# Tuning a helical minibinder against an anti-sigma factor antagonist

The starting design was a 77-residue minibinder that laid two helices against an anti-sigma factor antagonist from Acidimicrobiia, or possibly one domain of that protein. Every structure and binding effect described here was computed rather than measured.

Target sequence: MGTAGRAFPRTYCQSLQAVAFFSVSVTIQRSERLPWTVLSVGGELDVVGAPDLRQAVVKEVADGARGLLIDLSELDFVDSFGMGAIVGALKRLRQRGGELALVCPSRRIRRVFELCDLDRIIAFHDSIDSAAGSEPAPSAPVTP

Starting binder sequence: DEEKKEVIKKYTPVVRDLALKMFLRVKNGDDDDKKIVKEVLYKTRVKLKDVFDYYDDEDKKVIDLLLFLIDLISRLE

In silico complex, binder last:
Amino acid sequence: MGTAGRAFPRTYCQSLQAVAFFSVSVTIQRSERLPWTVLSVGGELDVVGAPDLRQAVVKEVADGARGLLIDLSELDFVDSFGMGAIVGALKRLRQRGGELALVCPSRRIRRVFELCDLDRIIAFHDSIDSAAGSEPAPSAPVTP
Amino acid sequence: DEEKKEVIKKYTPVVRDLALKMFLRVKNGDDDDKKIVKEVLYKTRVKLKDVFDYYDDEDKKVIDLLLFLIDLISRLE
């Protein structure tokens, strides 16, 4: 089930019943650009959206993803919760011998990551095409 | 959703550590970086308060820390 096949976009934040306590703030669409599984994240990646990203990552790793590319091209905002979810995703991929990278063409969003020194442990690309020229590979150890 | 609440509480220590790291990075930095960090910390705090009807002791500590760091950065401008 769920191997590296042709992918169709999907939205991971589907049910408002599951969020009776929380409002939806993020959209997540799945696609593929081999060797990467791609999660395209739009809206605000914050305390409300971070659990949704985590859930999508858990599912893709369980389905066998080894290279995960999180595309932030349509992201409007990221905070410490969003960054925490991305750090958690990095750790989860690396624990399975995989890798995580980001597509982040926005200089403002990228600067938020830089001010946390996350650019030192996560590869950043300007586009999915740029990232597709890279092989997912283990890199430096993830430090909390 | 109790599951999402539990996930958010798992992130609280990471959020605290990232907030402190950003503060340390910008306390001697330029005013543009200070503005970015203040906006991130402020929006983090506002959104965290919106998620919970009430706070446990750990959530309250992080919420208070975020406000404290915003104030410190403002005084360094």

The binder's first helix ran from the target's Phe22 and Pro51, across Ser80, Phe81 and Met83, to Leu115 and Cys116. The second came back alongside it, passing the target's Arg111, Arg108, Phe77 and Asp79 before reaching Val47. The middle of the interface was largely nonpolar, with salt bridges around the rim. Each variant was built on the best design so far, the incumbent, and compared with it.

## K43E

The binder's Lys43, in the second helix, lay against the target's Phe77. Reversing its charge left predicted binding about the same, and the starting design stayed. Glutamate kept the contact, probably because either side chain can rest its aliphatic stem on the ring.

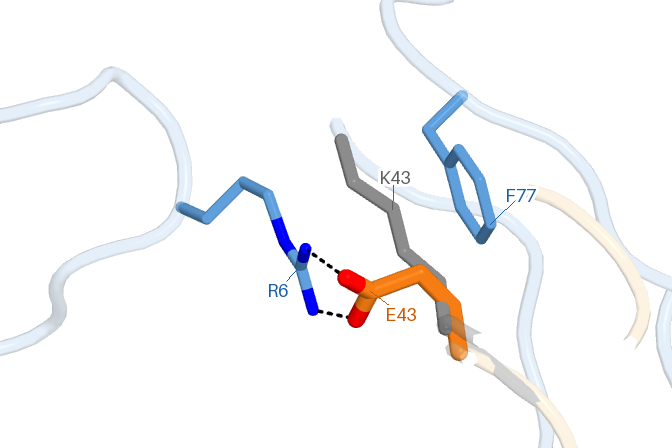
K43E near the target's Arg6 and Phe77, with the old side chain gray, the new one orange and target residues blue. These views use one predicted model apiece and draw its polar contacts as dashes; only those that persist from model to model count as bonds in the text.

## T44N

Next along that helix, Thr44 touched the target's Asp79 and Phe81. Asparagine was predicted to diminish binding greatly, and the complex could no longer be modelled with confidence. That left no contacts to interpret, though the position appeared sensitive to side-chain geometry.

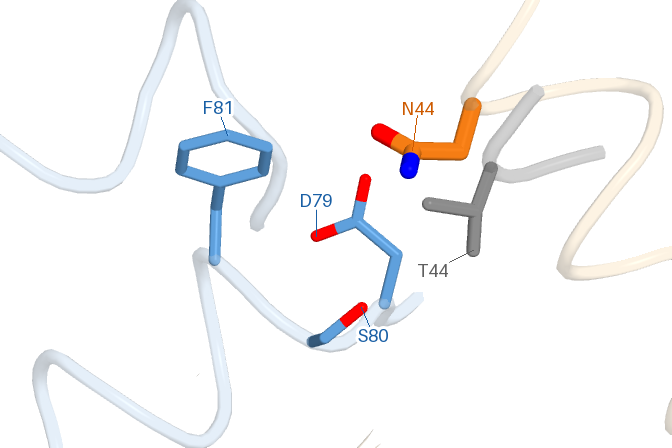
T44N beside the target's Asp79, Ser80 and Phe81.

## M22S

Met22, in the binder's first helix, reached the target's Met83, Leu115 and Cys116. With serine there, the modelled interaction got weaker. The short side chain only grazed Leu115 and Cys116, presumably leaving this nonpolar patch underfilled.

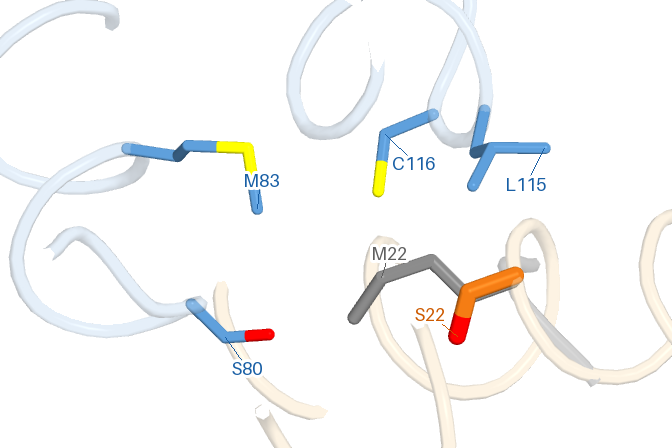
M22S with the target's Ser80, Met83, Leu115 and Cys116.

## A19G

The binder's Ala19 made only marginal contact with the target's Ser80. The predicted effect of glycine was negative. The marginal contact remained, so the cost more likely came from glycine's poor helix propensity.

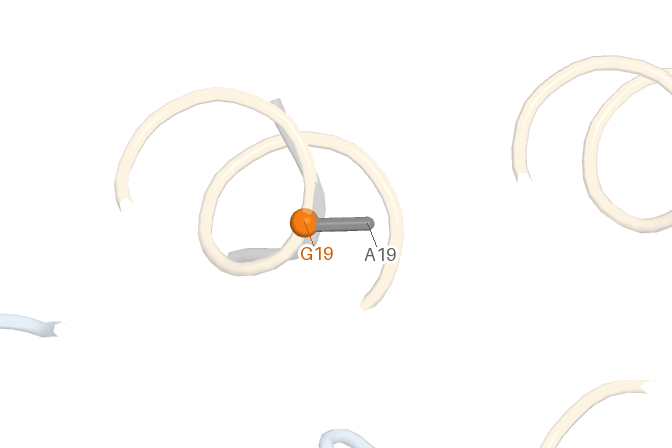
A19G, with no target residue near enough to draw.

## V51T

Val51, late in the binder's second helix, rested on the target's Val47. Threonine made no appreciable difference to predicted binding and was not kept. It brushed the target's Val47 and Val48, suggesting that this edge tolerates a polar group of similar shape.

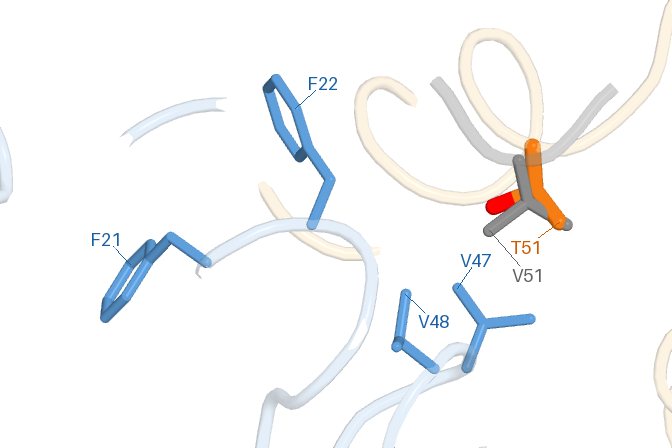
V51T among the target's Phe21, Phe22, Val47 and Val48.

## Y11F

In the first helix, Tyr11 contacted the target's Ala50, Phe81, Gly84 and Ala85. Removing its hydroxyl left the modelled interaction essentially unchanged, and tyrosine stayed. Phenylalanine retained only Phe81, while the binder's Val14 and Leu18 picked up the target's Val87 and Leu118, respectively. The hydroxyl seemed dispensable, though those gains may have offset its loss.

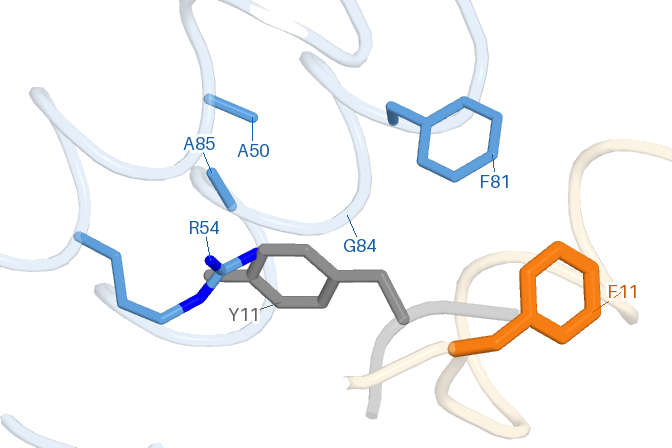
Y11F with the target's Ala50, Arg54, Phe81, Gly84 and Ala85.

## F52H

The binder's Phe52 had no persistent contact with the target. The predicted effect of histidine was neutral, so the incumbent stood. Histidine did not engage the target either, and the shifts elsewhere apparently balanced out.

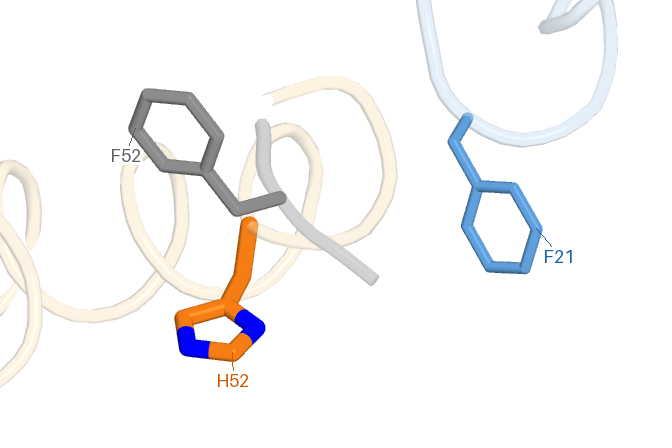
F52H near the target's Phe21.

## Y11W/D33W

This variant put tryptophans in place of Tyr11, over the target's Phe81 and Gly84, and Asp33, which paired with the target's Arg111 and touched Leu115. The predicted effect was strongly negative, and no reliable binding arrangement emerged. Crowding at the binder's position 11 or loss of the salt bridge could be responsible, but the two were not separated.

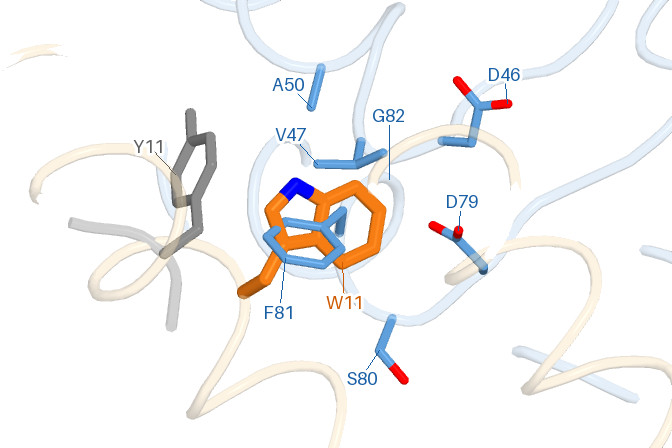
Y11W, with the variant overlaid on the earlier pose, near the target's Val47, Ala50, Asp79, Ser80 and Phe81.

## K5D

Lys5, near the binder's N-terminus, just brushed the target's Phe22. Aspartate was predicted to diminish binding. It found no lasting partner, and the binder's neighboring Lys4 lost its salt bridge to the target's Asp52. Added negative charge may have unsettled this already acidic end of the helix.

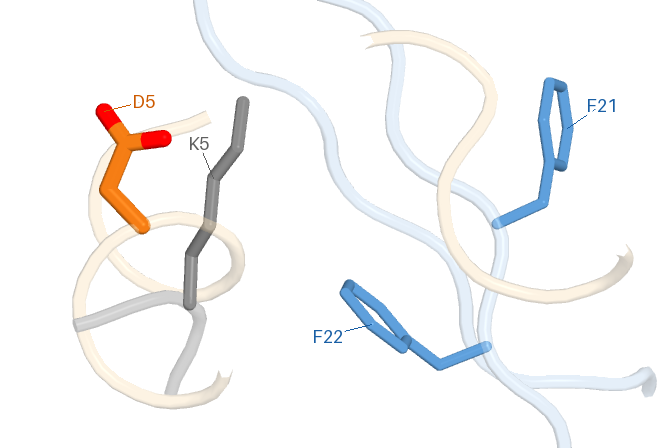
K5D near the target's Phe21 and Phe22.

## R25Y/D33Q

The binder's Arg25 formed a salt bridge with the target's Asp117 and a hydrogen bond to the Glu114 backbone, despite lying near Arg111. The binder's Asp33 paired with that arginine, and both touched the target's Leu115. With tyrosine and glutamine substituted, the modelled interaction got much weaker. Only the Leu115 contacts survived, which suggests that the polar network mattered, without showing which half mattered more.

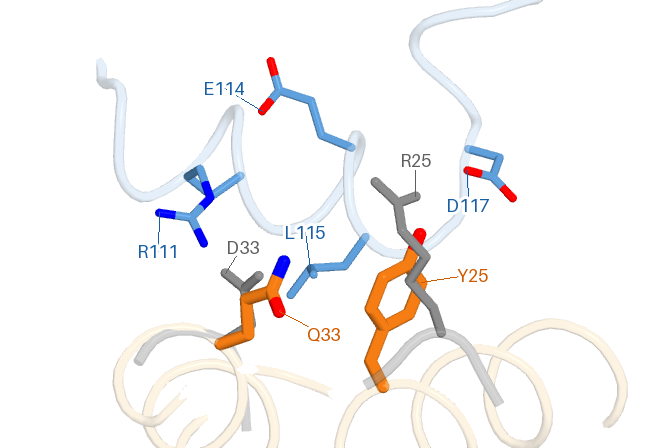
R25Y/D33Q with the target's Arg111, Glu114, Leu115 and Asp117.

## K5E

Here glutamate replaced the binder's Lys5 and its glancing contact with the target's Phe22. Predicted binding fell sharply. Glutamate made no stable contact, and the binder's Lys4, Val7 and Ile8 all lost the target's Pro51. Both acids thus seemed to loosen this end of the helix, although the contacts do not establish why glutamate cost more.

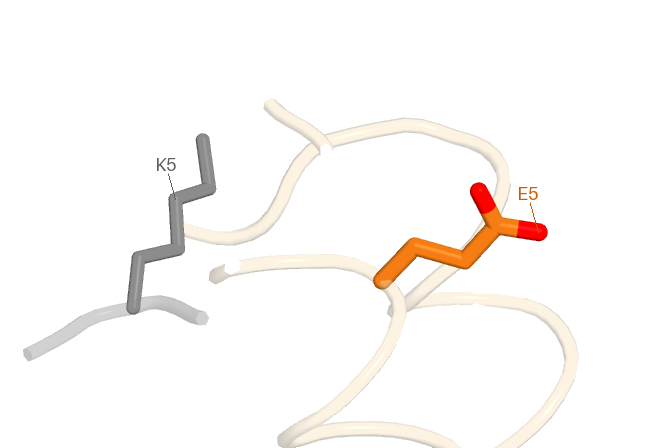
K5E, with the old binder overlaid on the new pose and no target residue near enough to draw.

## L18F/I36L

Leu18, in the first helix, sat against the target's Ser80, Met83 and Cys116, while Ile36, in the second, touched the target's Arg111 and Leu115. The two substitutions together were predicted to boost binding, and the variant became the incumbent.

Phenylalanine kept the old partners and also reached the target's Leu118, while the new leucine lay along the target's Arg108, Arg111 and Val112. Fuller packing is a plausible explanation, but neither substitution was tested alone.

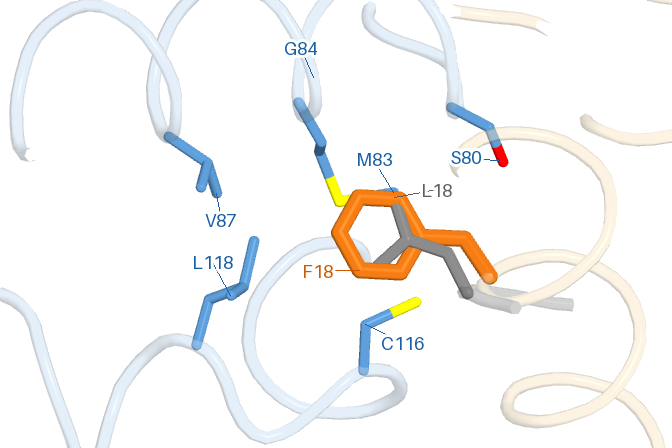
L18F among the target's Ser80, Met83, Gly84, Val87, Cys116 and Leu118.

## Y11F/F18A

This variant trimmed both Tyr11, over the target's Phe81, Gly84 and Ala85, and the newly installed Phe18, which spanned the target's Ser80, Met83, Cys116 and Leu118. The modelled interaction weakened greatly. The new phenylalanine touched only Phe81, and the alanine only Ser80. Because Y11F alone had been neutral in the starting design, emptying the pocket around the binder's position 18 was the likelier cause.

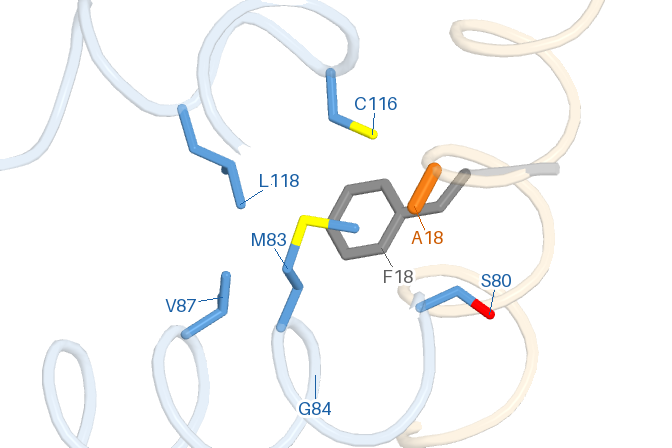
F18A with the target's Ser80, Met83, Gly84, Val87, Cys116 and Leu118.

## D50P

The binder's Asp50, late in the second helix, leaned on the target's Phe21. Proline neither helped nor hurt predicted binding noticeably and was not adopted. It barely reached Phe21, so both that contact and ideal helical geometry here may have counted for little.

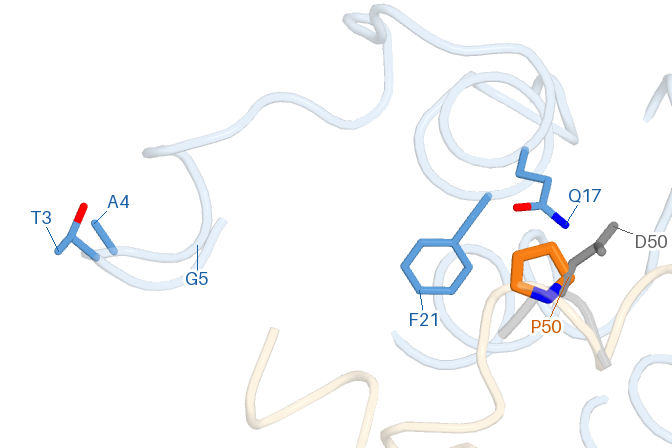
D50P near the target's Thr3, Ala4, Gly5, Gln17 and Phe21.

## I8L/T44Y

In the incumbent, Ile8 contacted the target's Val47 and Phe81, and Thr44 touched the target's Phe81 and hydrogen-bonded to Asp79. The predicted effect of substituting both was negative. Leucine kept only Phe81. Tyrosine lay across the target's Asp79, Ser80 and Phe81 and hydrogen-bonded to Ser80, but the first helix lost its contacts with the target's Ala50, Pro51 and Asp52. Either substitution could have shifted the fit.

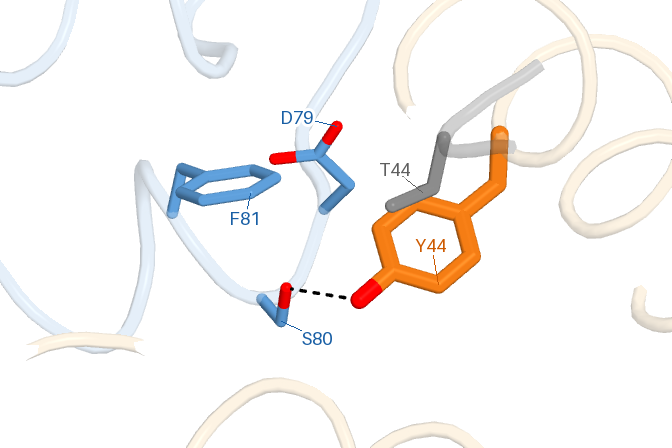
T44Y against the target's Asp79, Ser80 and Phe81.

## M22S/L48Y

The binder's Met22 now touched the target's Cys116, and its Leu48 rested on the target's Phe81. Serine and tyrosine in their places were predicted to diminish binding severely, and the binder's placement became uncertain. M22S had already been unfavorable in the starting design. A bulky tyrosine near Phe81 may have compounded the loss, but its share is unknown.

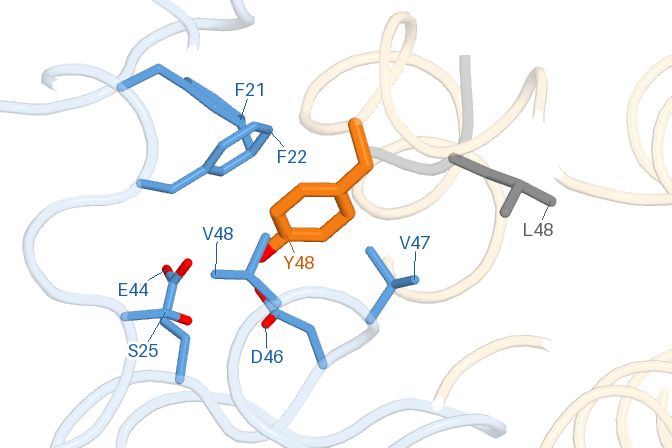
L48Y, with the variant overlaid on the earlier pose, near the target's Phe21, Phe22, Asp46, Val47 and Val48.

## T44E

The binder's Thr44, hydrogen-bonded to the target's Asp79 and touching Phe81, was changed to glutamate. The modelled interaction got stronger, and this variant took over as incumbent.

Glutamate lay along the target's Asp79, Ser80 and Phe81 and hydrogen-bonded to both the backbone and side chain of Ser80. These bonds apparently outweighed repulsion from Asp79. Its reach and flexibility may explain the contrast with the shorter asparagine and with the rigid tyrosine, which had made no backbone bond. Elsewhere, the binder's Glu3 gained a salt bridge to the target's Arg54.

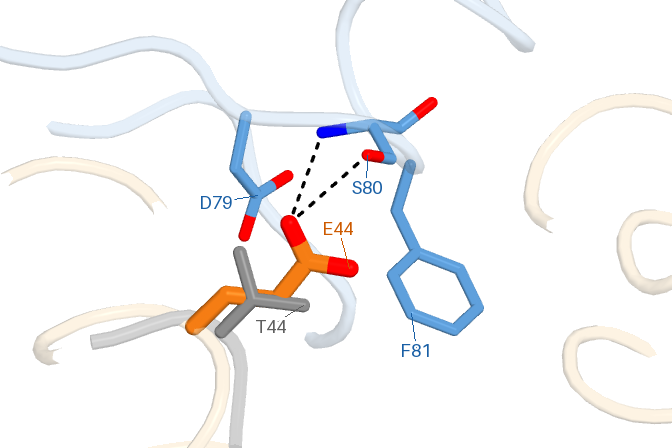
T44E with the target's Asp79, Ser80 and Phe81.

## V46A

Val46, in the binder's second helix, had no sustained contact with the target. Alanine was predicted to diminish binding. It made no contact either, and the binder's Val7 lost the target's Val47. The contacts explain little here, though valine may have supported the binder's own fold.

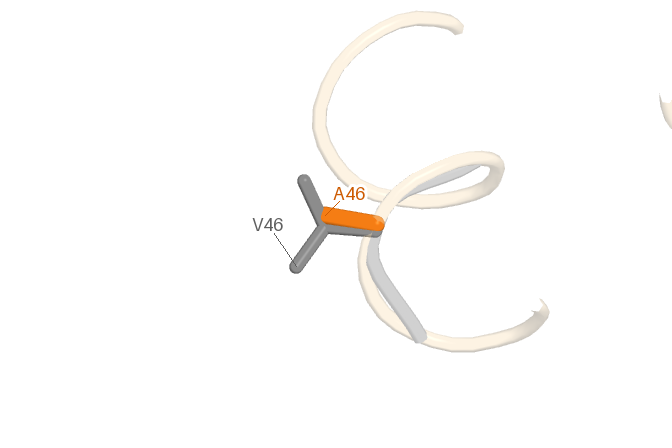
V46A, with no target residue near enough to draw.

## K10R

The binder's Lys10 lay against the target's Arg54, despite their like charges. Arginine had a positive predicted effect and was kept. It had the same partner, so the contacts do not account for the gain. Guanidinium groups can stack against each other, which is one possible reason.

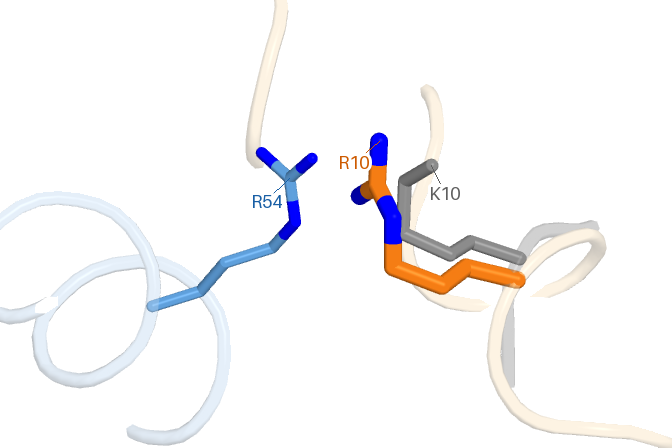
K10R beside the target's Arg54.

## The final design

The best design overall carried K10R/L18F/I36L/T44E. It was predicted to bind much more strongly than the starting design, with a confidently modelled interface.

Final binder sequence: DEEKKEVIKRYTPVVRDFALKMFLRVKNGDDDDKKLVKEVLYKERVKLKDVFDYYDDEDKKVIDLLLFLIDLISRLE

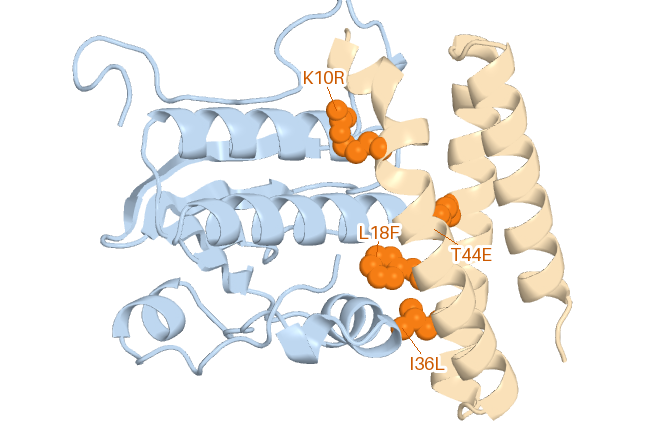
The final complex, with the target pale blue, the binder pale orange and side chains that differ from the start as orange spheres.

## What this target wants from a binder

The predictions favor substantial nonpolar side chains in the center. The binder's position 18 suited an aromatic ring reaching the target's Met83, Cys116 and Leu118, supported by methionine at 22 and accompanied by leucine at 36. The target's Phe81 was surrounded by the binder's Ile8, Tyr11, Val15 and Leu48, with phenylalanine also acceptable at 11.

Among polar contacts, the models favor glutamate at binder position 44, hydrogen-bonded to the target's Ser80. They also favor arginine at 10 and keeping the binder's Arg25 and Asp33 together, opposite the target's Asp117 and Arg111. Binder positions 43, 50, 51 and 52 tolerated the substitutions tried.

The predictions argue against small side chains at binder positions 18 and 22, asparagine at 44, and paired tryptophans at 11 and 33. Positions with little or no target contact also need care, since acids at 5, glycine at 19 and alanine at 46 all weakened predicted binding.